Minibinder mutations against MraZ

The target was the bacterial transcriptional regulator MraZ.

Target sequence: MEEPRMVNSFVGNYTCTLDSKGRIMVPAKFRHAIPSELKETLIISKGKDNCLNLYPMSHWNMIMKELSSLEPGPKRRNLVRFYSDTSHQVNIDRSGRIAIPANYLEMLGKPKRVVVVGALTYMEIWDPDSYEKMREEAARTYMESDWEF

Starting binder sequence: MSFLSPSEKRLMAYLLYLIRLIESEDDIHFRVFVEFLINNATKEEIRRALRFLKKNRKNPEAREYYRIFREEIEEAAEKDPEFLDILEDDQ

The predicted pose of the binder on its target:
Amino acid sequence: MEEPRMVNSFVGNYTCTLDSKGRIMVPAKFRHAIPSELKETLIISKGKDNCLNLYPMSHWNMIMKELSSLEPGPKRRNLVRFYSDTSHQVNIDRSGRIAIPANYLEMLGKPKRVVVVGALTYMEIWDPDSYEKMREEAARTYMESDWEF
Amino acid sequence: MSFLSPSEKRLMAYLLYLIRLIESEDDIHFRVFVEFLINNATKEEIRRALRFLKKNRKNPEAREYYRIFREEIEEAAEKDPEFLDILEDDQ
Repeated sequence: MEEPRMVNSFVGNYTCTLDSKGRIMVPAKFRHAIPSELKETLIISKGKDNCLNLYPMSHWNMIMKELSSLEPGPKRRNLVRFYSDTSHQVNIDRSGRIAIPANYLEMLGKPKRVVVVGALTYMEIWDPDSYEKMREEAARTYMESDWEF
Repeated sequence: MSFLSPSEKRLMAYLLYLIRLIESEDDIHFRVFVEFLINNATKEEIRRALRFLKKNRKNPEAREYYRIFREEIEEAAEKDPEFLDILEDDQ
């Protein structure tokens, strides 16, 4: 049985305005990277970096597969609980928007705008100040790191 | 950007993402990313990503991720012999 392929590469960042109902337009380039058979349903969850993660179902299914393959134990139980507790299905409507649930908007500090960022296989949603801080920290780490390329 | 070709920009994005995964110790996203690379990246990009992890094995998480990625490449080689070349070059 063939596994679903990871079908997209999300690259770039786009500032999106929240409307009065907490909806954003998913950037067109990101919507076009999702195969049409997968477009209606995404999973939104809490990210590790004070952002939200926005997964295509293909990526979400791979997360579930990887979680099920972990050795039983506290690490697996904690990760399963984290993903189960912090994840919610959202659908892209006919105009290309998703409605971000209110509790997730509260996690971001109820911003008027968000930055939607490509993370190669999924998307992230950041409040703008947190995104800029993350970019500054990443640049500092790159400049000061001993990474061998 | 005239300094990097499109393929070089893509590889750099992959390597910067690997650094982020190592620093955050995000094993689940790392394993998903390995699956993405095996199914979507060029063999040269996969070779370069594996080499990056190998060069950085002083970092314990990069060392563990190198081991995992190599194991996944070994499994992929069972279905696609071109992956054997990557394993041989990694010796």

All structures and binding outcomes here are predictions, with no experimental measurements behind them.

Step 1. The starting binder, the first template, received V32T and N56Q. V32 in helix 2 had rested against target H59, M62 and I63, and N56 in helix 3 against target W147 and E148. Our calculations indicated that the pair disfavored complex formation, and it was dropped. Both positions kept their contacts, and T32 added a hydrogen bond to target H59. The contacts did not explain the loss, though partly burying a hydroxyl may have been costly.

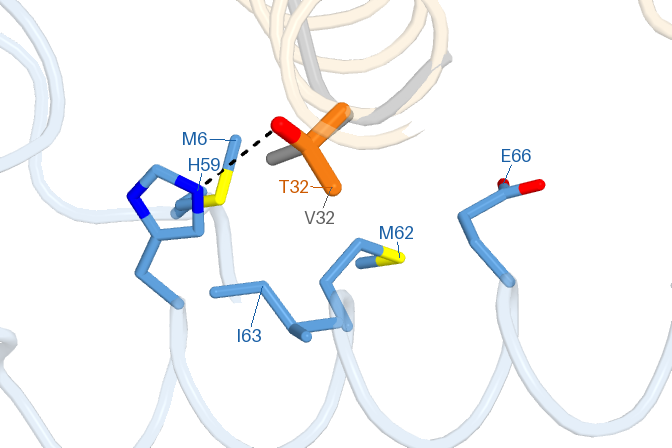
V32T near target H59, M62 and I63, with the old side chain gray, the new one orange and target residues blue. Dashes in these pictures mark polar contacts in a single prediction; only those that persist from model to model count as bonds in the text.

Step 2. L15A shortened a helix 1 leucine that lay against target F149. The variant was predicted to perform worse than the template and was discarded. A15 still reached F149, but a methyl group probably covered too little of the ring.

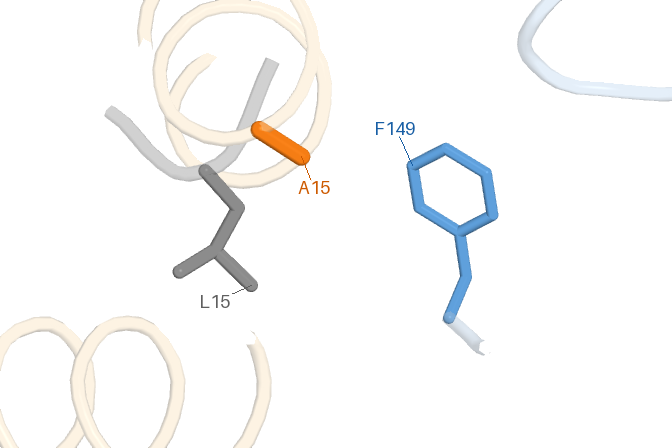
L15A beside target F149.

Step 3. I19F changed a helix 1 contact with target W147 and F149, and E35Y a helix 2 contact with target M62. The computed binding call was essentially unchanged, so the template stayed. F19 additionally reached target T141 and Y35 target M6, while binder K55 lost its hydrogen bond to the target F149 backbone. Gains and losses may have canceled.

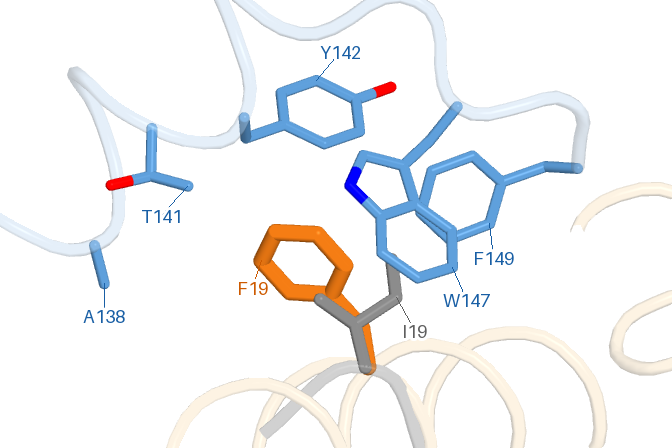
I19F among target T141, W147 and F149.

Step 4. A13L, Y17Q, T42E and N59H came together. In helix 1, A13 had grazed target L120 and Y17 had leaned on it; in the loops, T42 had no lasting partner and N59 met target W147. Predicted engagement intensified, and this became the template. L13 packed against target V11 and L120, Q17 retained L120, and E42 stayed free. Binder H59 kept W147 and hydrogen-bonded to target D146. Fuller hydrophobic packing and the new bond were plausible causes, but no mutation was isolated.

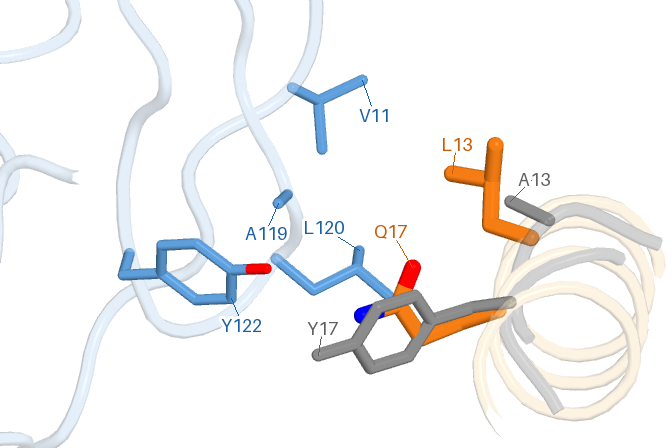
Y17Q and A13L near target V11, A119, L120 and Y122.

Step 5. H29N replaced a helix 2 histidine that hydrogen-bonded to target Y55 and lay against Y55 and Y122. With this swap the design ended up a stronger predicted binder and became the template. N29 hydrogen-bonded to both Y55 and H59 of the target, suggesting that the compact amide fitted these polar groups better than the ring. Elsewhere, binder M12 reached target F149 and binder E23 bonded to target W147.

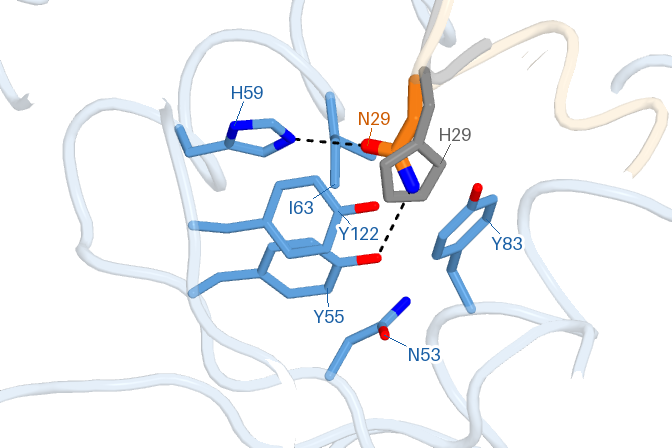
H29N among target Y55, H59 and Y122.

Step 6. D26E, V32L, F36Y and K55R were combined. Loop residue D26 had touched target K48; V32, target M6, H59, M62 and I63; F36, target M6 and T121; and K55, target E148 and the F149 backbone. Calculations indicated that the set strongly disfavored binding, and it was rejected. L32 and Y36 both left M6, with L32 reaching target E66 and Y36 hydrogen-bonding to target S9. R55 lacked the backbone bond, and binder L13 lost target V11 and L120. The larger side chains may together have disturbed a close fit.

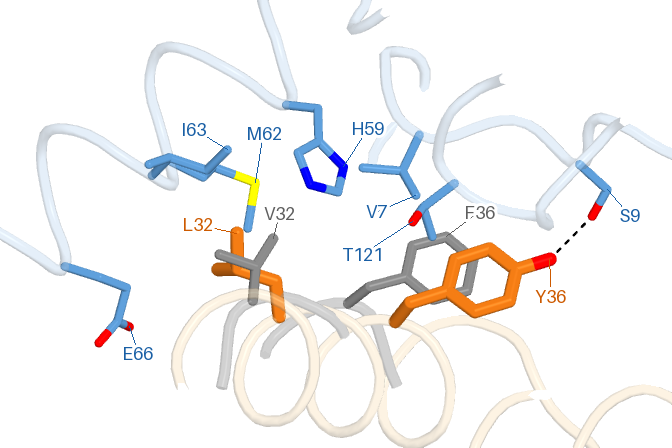
V32L and F36Y near target S9, H59, M62, I63, E66 and T121.

Step 7. The mutations were S24Q, N29H, R31K and N39D. S24 and N39 had only brushed target K48 and R5, respectively, while N29 bonded to target Y55 and H59 and R31 lay along target E66. The variant performed worse than the template in the predictions and was not kept. Q24 hydrogen-bonded to target K48 and D49, K31 retained E66, and D39 had no stable partner. H29 gave up the bond to target H59. Since it reversed step 5, N29H was the likeliest cause.

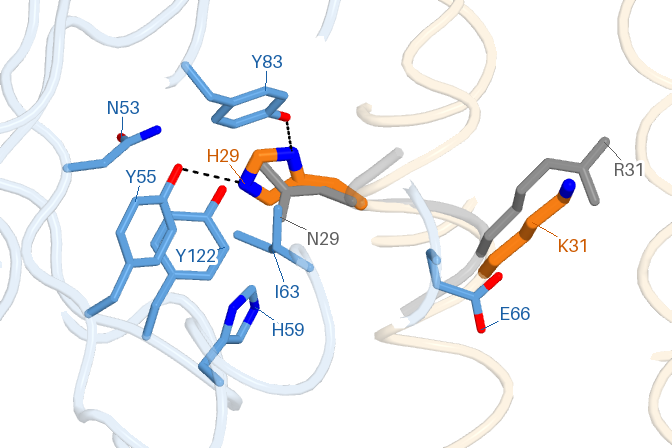
N29H and R31K near target Y55, H59, E66 and Y122.

Step 8. F36M altered a helix 2 contact with target M6 and T121, and E72R reversed a negative charge in helix 4 near target E66. The computed binding call improved, and both mutations entered the template. M36 added target M62, R72 formed a salt bridge with E66, and binder R10 paired with target E2, though close to the like-charged target R5. Turning repulsion into attraction probably helped, as might methionine's flexibility, but their shares were not separated.

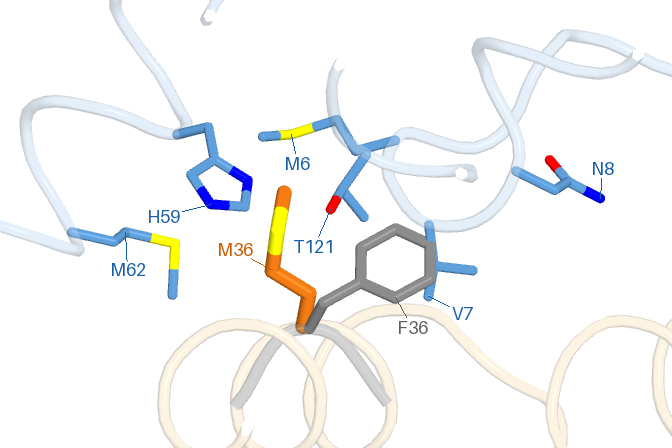
F36M among target M6, M62 and T121.

Step 9. D89A removed a charge from helix 5, at a position with no persistent target contact. Predicted engagement remained about steady, and the template was retained. A89 also found no partner, which probably explained the tolerance, although binder K55 stopped packing against target E148.

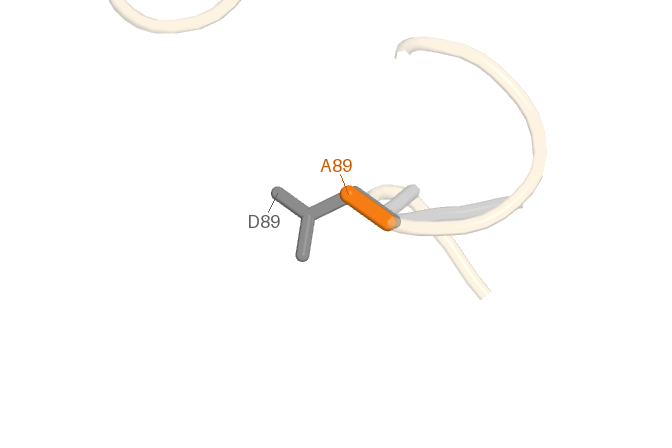
D89A, with no target residue near enough to show.

Step 10. I28V, E42Q, K58R and H59F were applied. I28 in helix 2 had nestled among target I63, E66, L67, L79 and Y83. In the binder's loops, E42 by now formed a salt bridge with target R5, K58 paired with target E148, and H59 held target D146 and W147. The result was a far weaker predicted binder, which was set aside. The binder shifted, V28 lost E66 and L67, and the mutated loop residues all disengaged. Lost charge pairing and thinner packing could both have contributed.

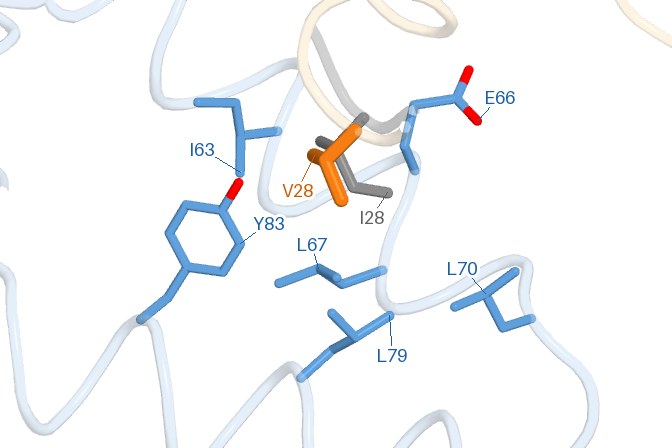
I28V among target I63, E66, L67, L79 and Y83.

Step 11. D26M alone replaced the loop aspartate lying against target K48. Our calculations indicated that it strongly disfavored complex formation, so D26 stayed. M26 only skimmed target K48, N53, Y55 and Y122, and binder R10 lost target E2 and R5. A short acidic side chain may have both complemented the lysine and stabilized the start of helix 2.

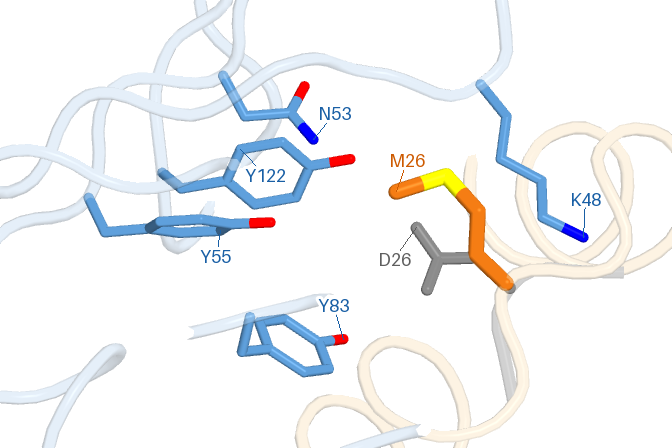
D26M near target K48, N53, Y55 and Y122.

Step 12. M12I, L15M, E42I and A62I were introduced. M12 and L15 had covered target F149, E42 had paired with target R5, and A62 in helix 4 had touched target W147. The variant was modelled as worse than the template and was dropped. I12 and M15 let go of F149, and I42 merely grazed target M6. I62 kept W147, but binder I22 and E23 lost their contacts with it. A looser hold on these aromatics and the missing salt bridge were likely reasons.

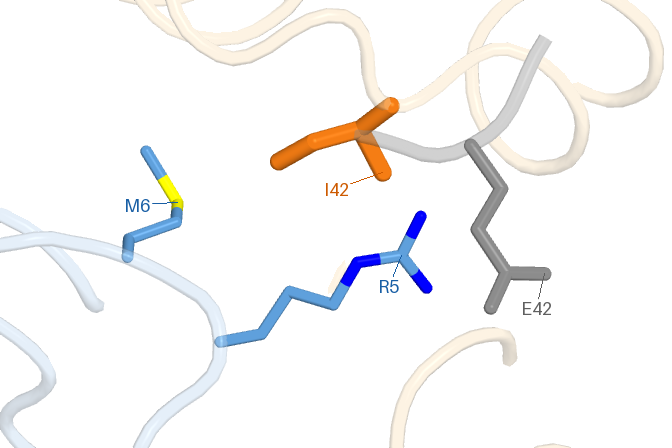
E42I beside target R5 and M6.

Step 13. R31K changed the helix 2 arginine lying along target E66, and L84I a helix 5 residue outside the interface. The predicted binding call was about the same, and neither was adopted. K31 kept E66 and I84 remained uninvolved, suggesting that either long, positive side chain served at position 31.

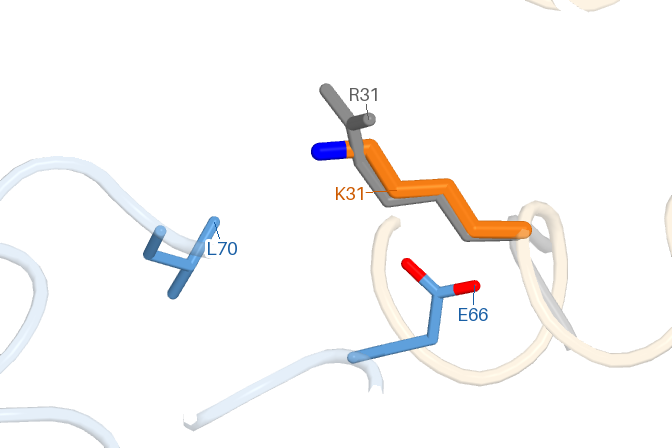
R31K beside target E66 and L70.

Step 14. Q17N, E25M, I28V and E42L were made together. Q17 had touched target A119 and L120, the E25 backbone had bonded to target K48, I28 had filled the patch around target L67, and E42 had paired with target R5. Predicted engagement faded sharply, and the template stood. N17 lost contact, M25 moved to target Y122, and L42 to target S9. V28 met target E66, L67 and L70 but left I63, L79 and Y83. Shorter side chains and lost polar bonds probably loosened the fit, with no single culprit identifiable.

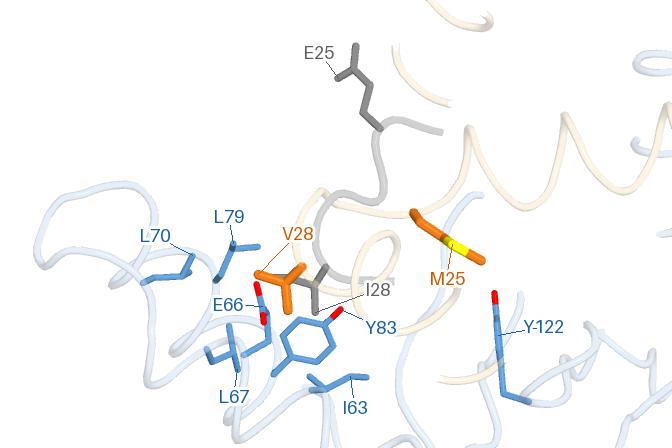
I28V and E25M near target I63, L67, L70, L79 and Y122.

Step 15. S24Q and N40E were paired. S24 in helix 1 had lightly touched target K48 and D49, while N40 in helix 2 met target V7 and bonded through its backbone to target R5. The variant ended up binding much like the template in the calculations and was not carried forward. Q24 hydrogen-bonded to D49, and E40 to the target backbone at M6 and V7. These bonds may only have repaid the cost of displacing water.

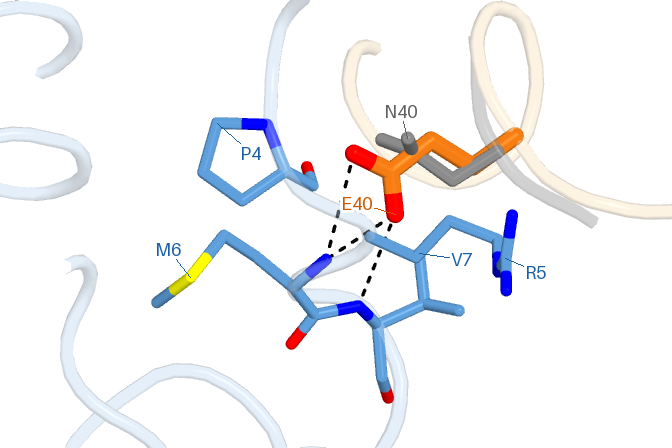
N40E alongside target P4, R5, M6 and V7.

Step 16. R31K, at the contact with target E66, was combined with E82G, at a helix 5 site lacking a regular target partner. Calculations indicated that the pair was roughly neutral toward complex formation, leaving the template in place. K31 again held E66 and G82 stayed clear, supporting the reading of step 13.

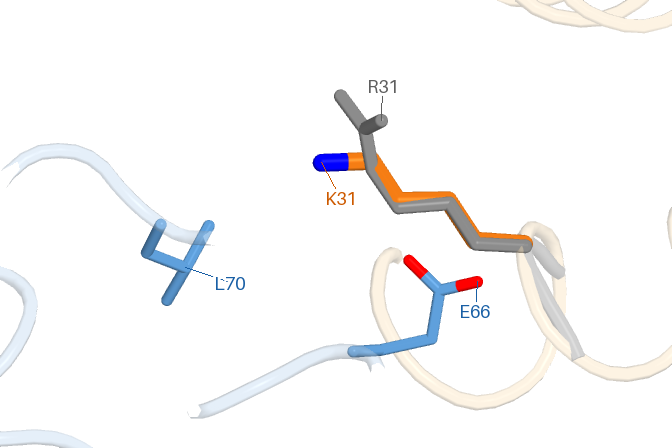
R31K with target E66 and L70.

Step 17. D26W and V32H put rings where D26 had met target K48 and V32 had met target H59, M62 and I63. The variant was predicted to perform far worse than the template and was rejected. It could not be placed reliably on the target, so its contacts were unknown. Crowding was a plausible cause.

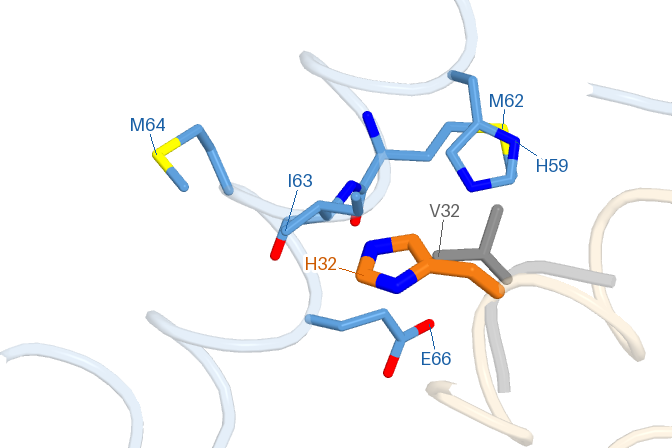
V32H near target H59, M62 and I63, with the variant superimposed on the template's pose.

Step 18. L21S changed a helix 1 leucine in marginal contact with target Y122, and E42M replaced the partner of target R5. The computed binding call was greatly weakened, and the template was kept. The binder moved, leaving S21 glancing target K48 and M42 against target S9, while binder R10 lost target E2 and R5. Losing the salt bridges, or leucine's possible support of the binder's fold, may have been responsible.

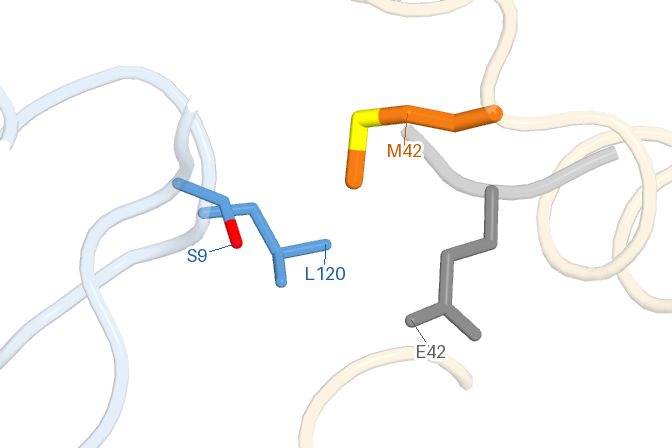
E42M near target S9 and L120, with the template superimposed on the new pose.

The best design was the template from step 8, carrying A13L, Y17Q, H29N, F36M, T42E, N59H and E72R. It was predicted to bind far better than the start, with a confidently modelled interface.

Final binder sequence: MSFLSPSEKRLMLYLLQLIRLIESEDDINFRVFVEMLINNAEKEEIRRALRFLKKNRKHPEAREYYRIFRERIEEAAEKDPEFLDILEDDQ

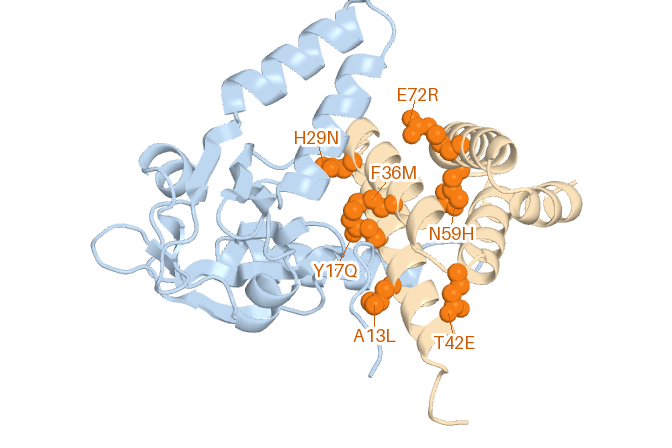
The final complex, with the target pale blue, the binder pale orange and side chains differing from the start as orange spheres.

Overall, the predictions favored hydrophobic cover for target W147 and F149, supplied by binder M12, L15, I19, I22 and F52, with alanine insufficient at position 15. Binder I28, V32 and M36 provided nonpolar packing against the target's helical surface around M62 and I63, and binder L13 covered target V11 and L120. The clearest polar preferences, each tested alone, were asparagine over histidine at 29, bonding to target Y55 and H59, and aspartate over methionine at 26, beside target K48.

The favored design also matched charges: binder R10 with target E2, R20 with target D49 and E124, D27 with target K75, E42 with target R5, K58 with target E148 and R72 with target E66. Binder H59 added a hydrogen bond to target D146. The predictions disfavored every variant that enlarged D26, shortened I28, made V32 larger or polar, or removed the charge of E42, although most of these carried other mutations too. Lysine at 31, extra hydrogen bonds from 24 and 40, and the changes tried in helix 5 appeared tolerated but brought no predicted gain.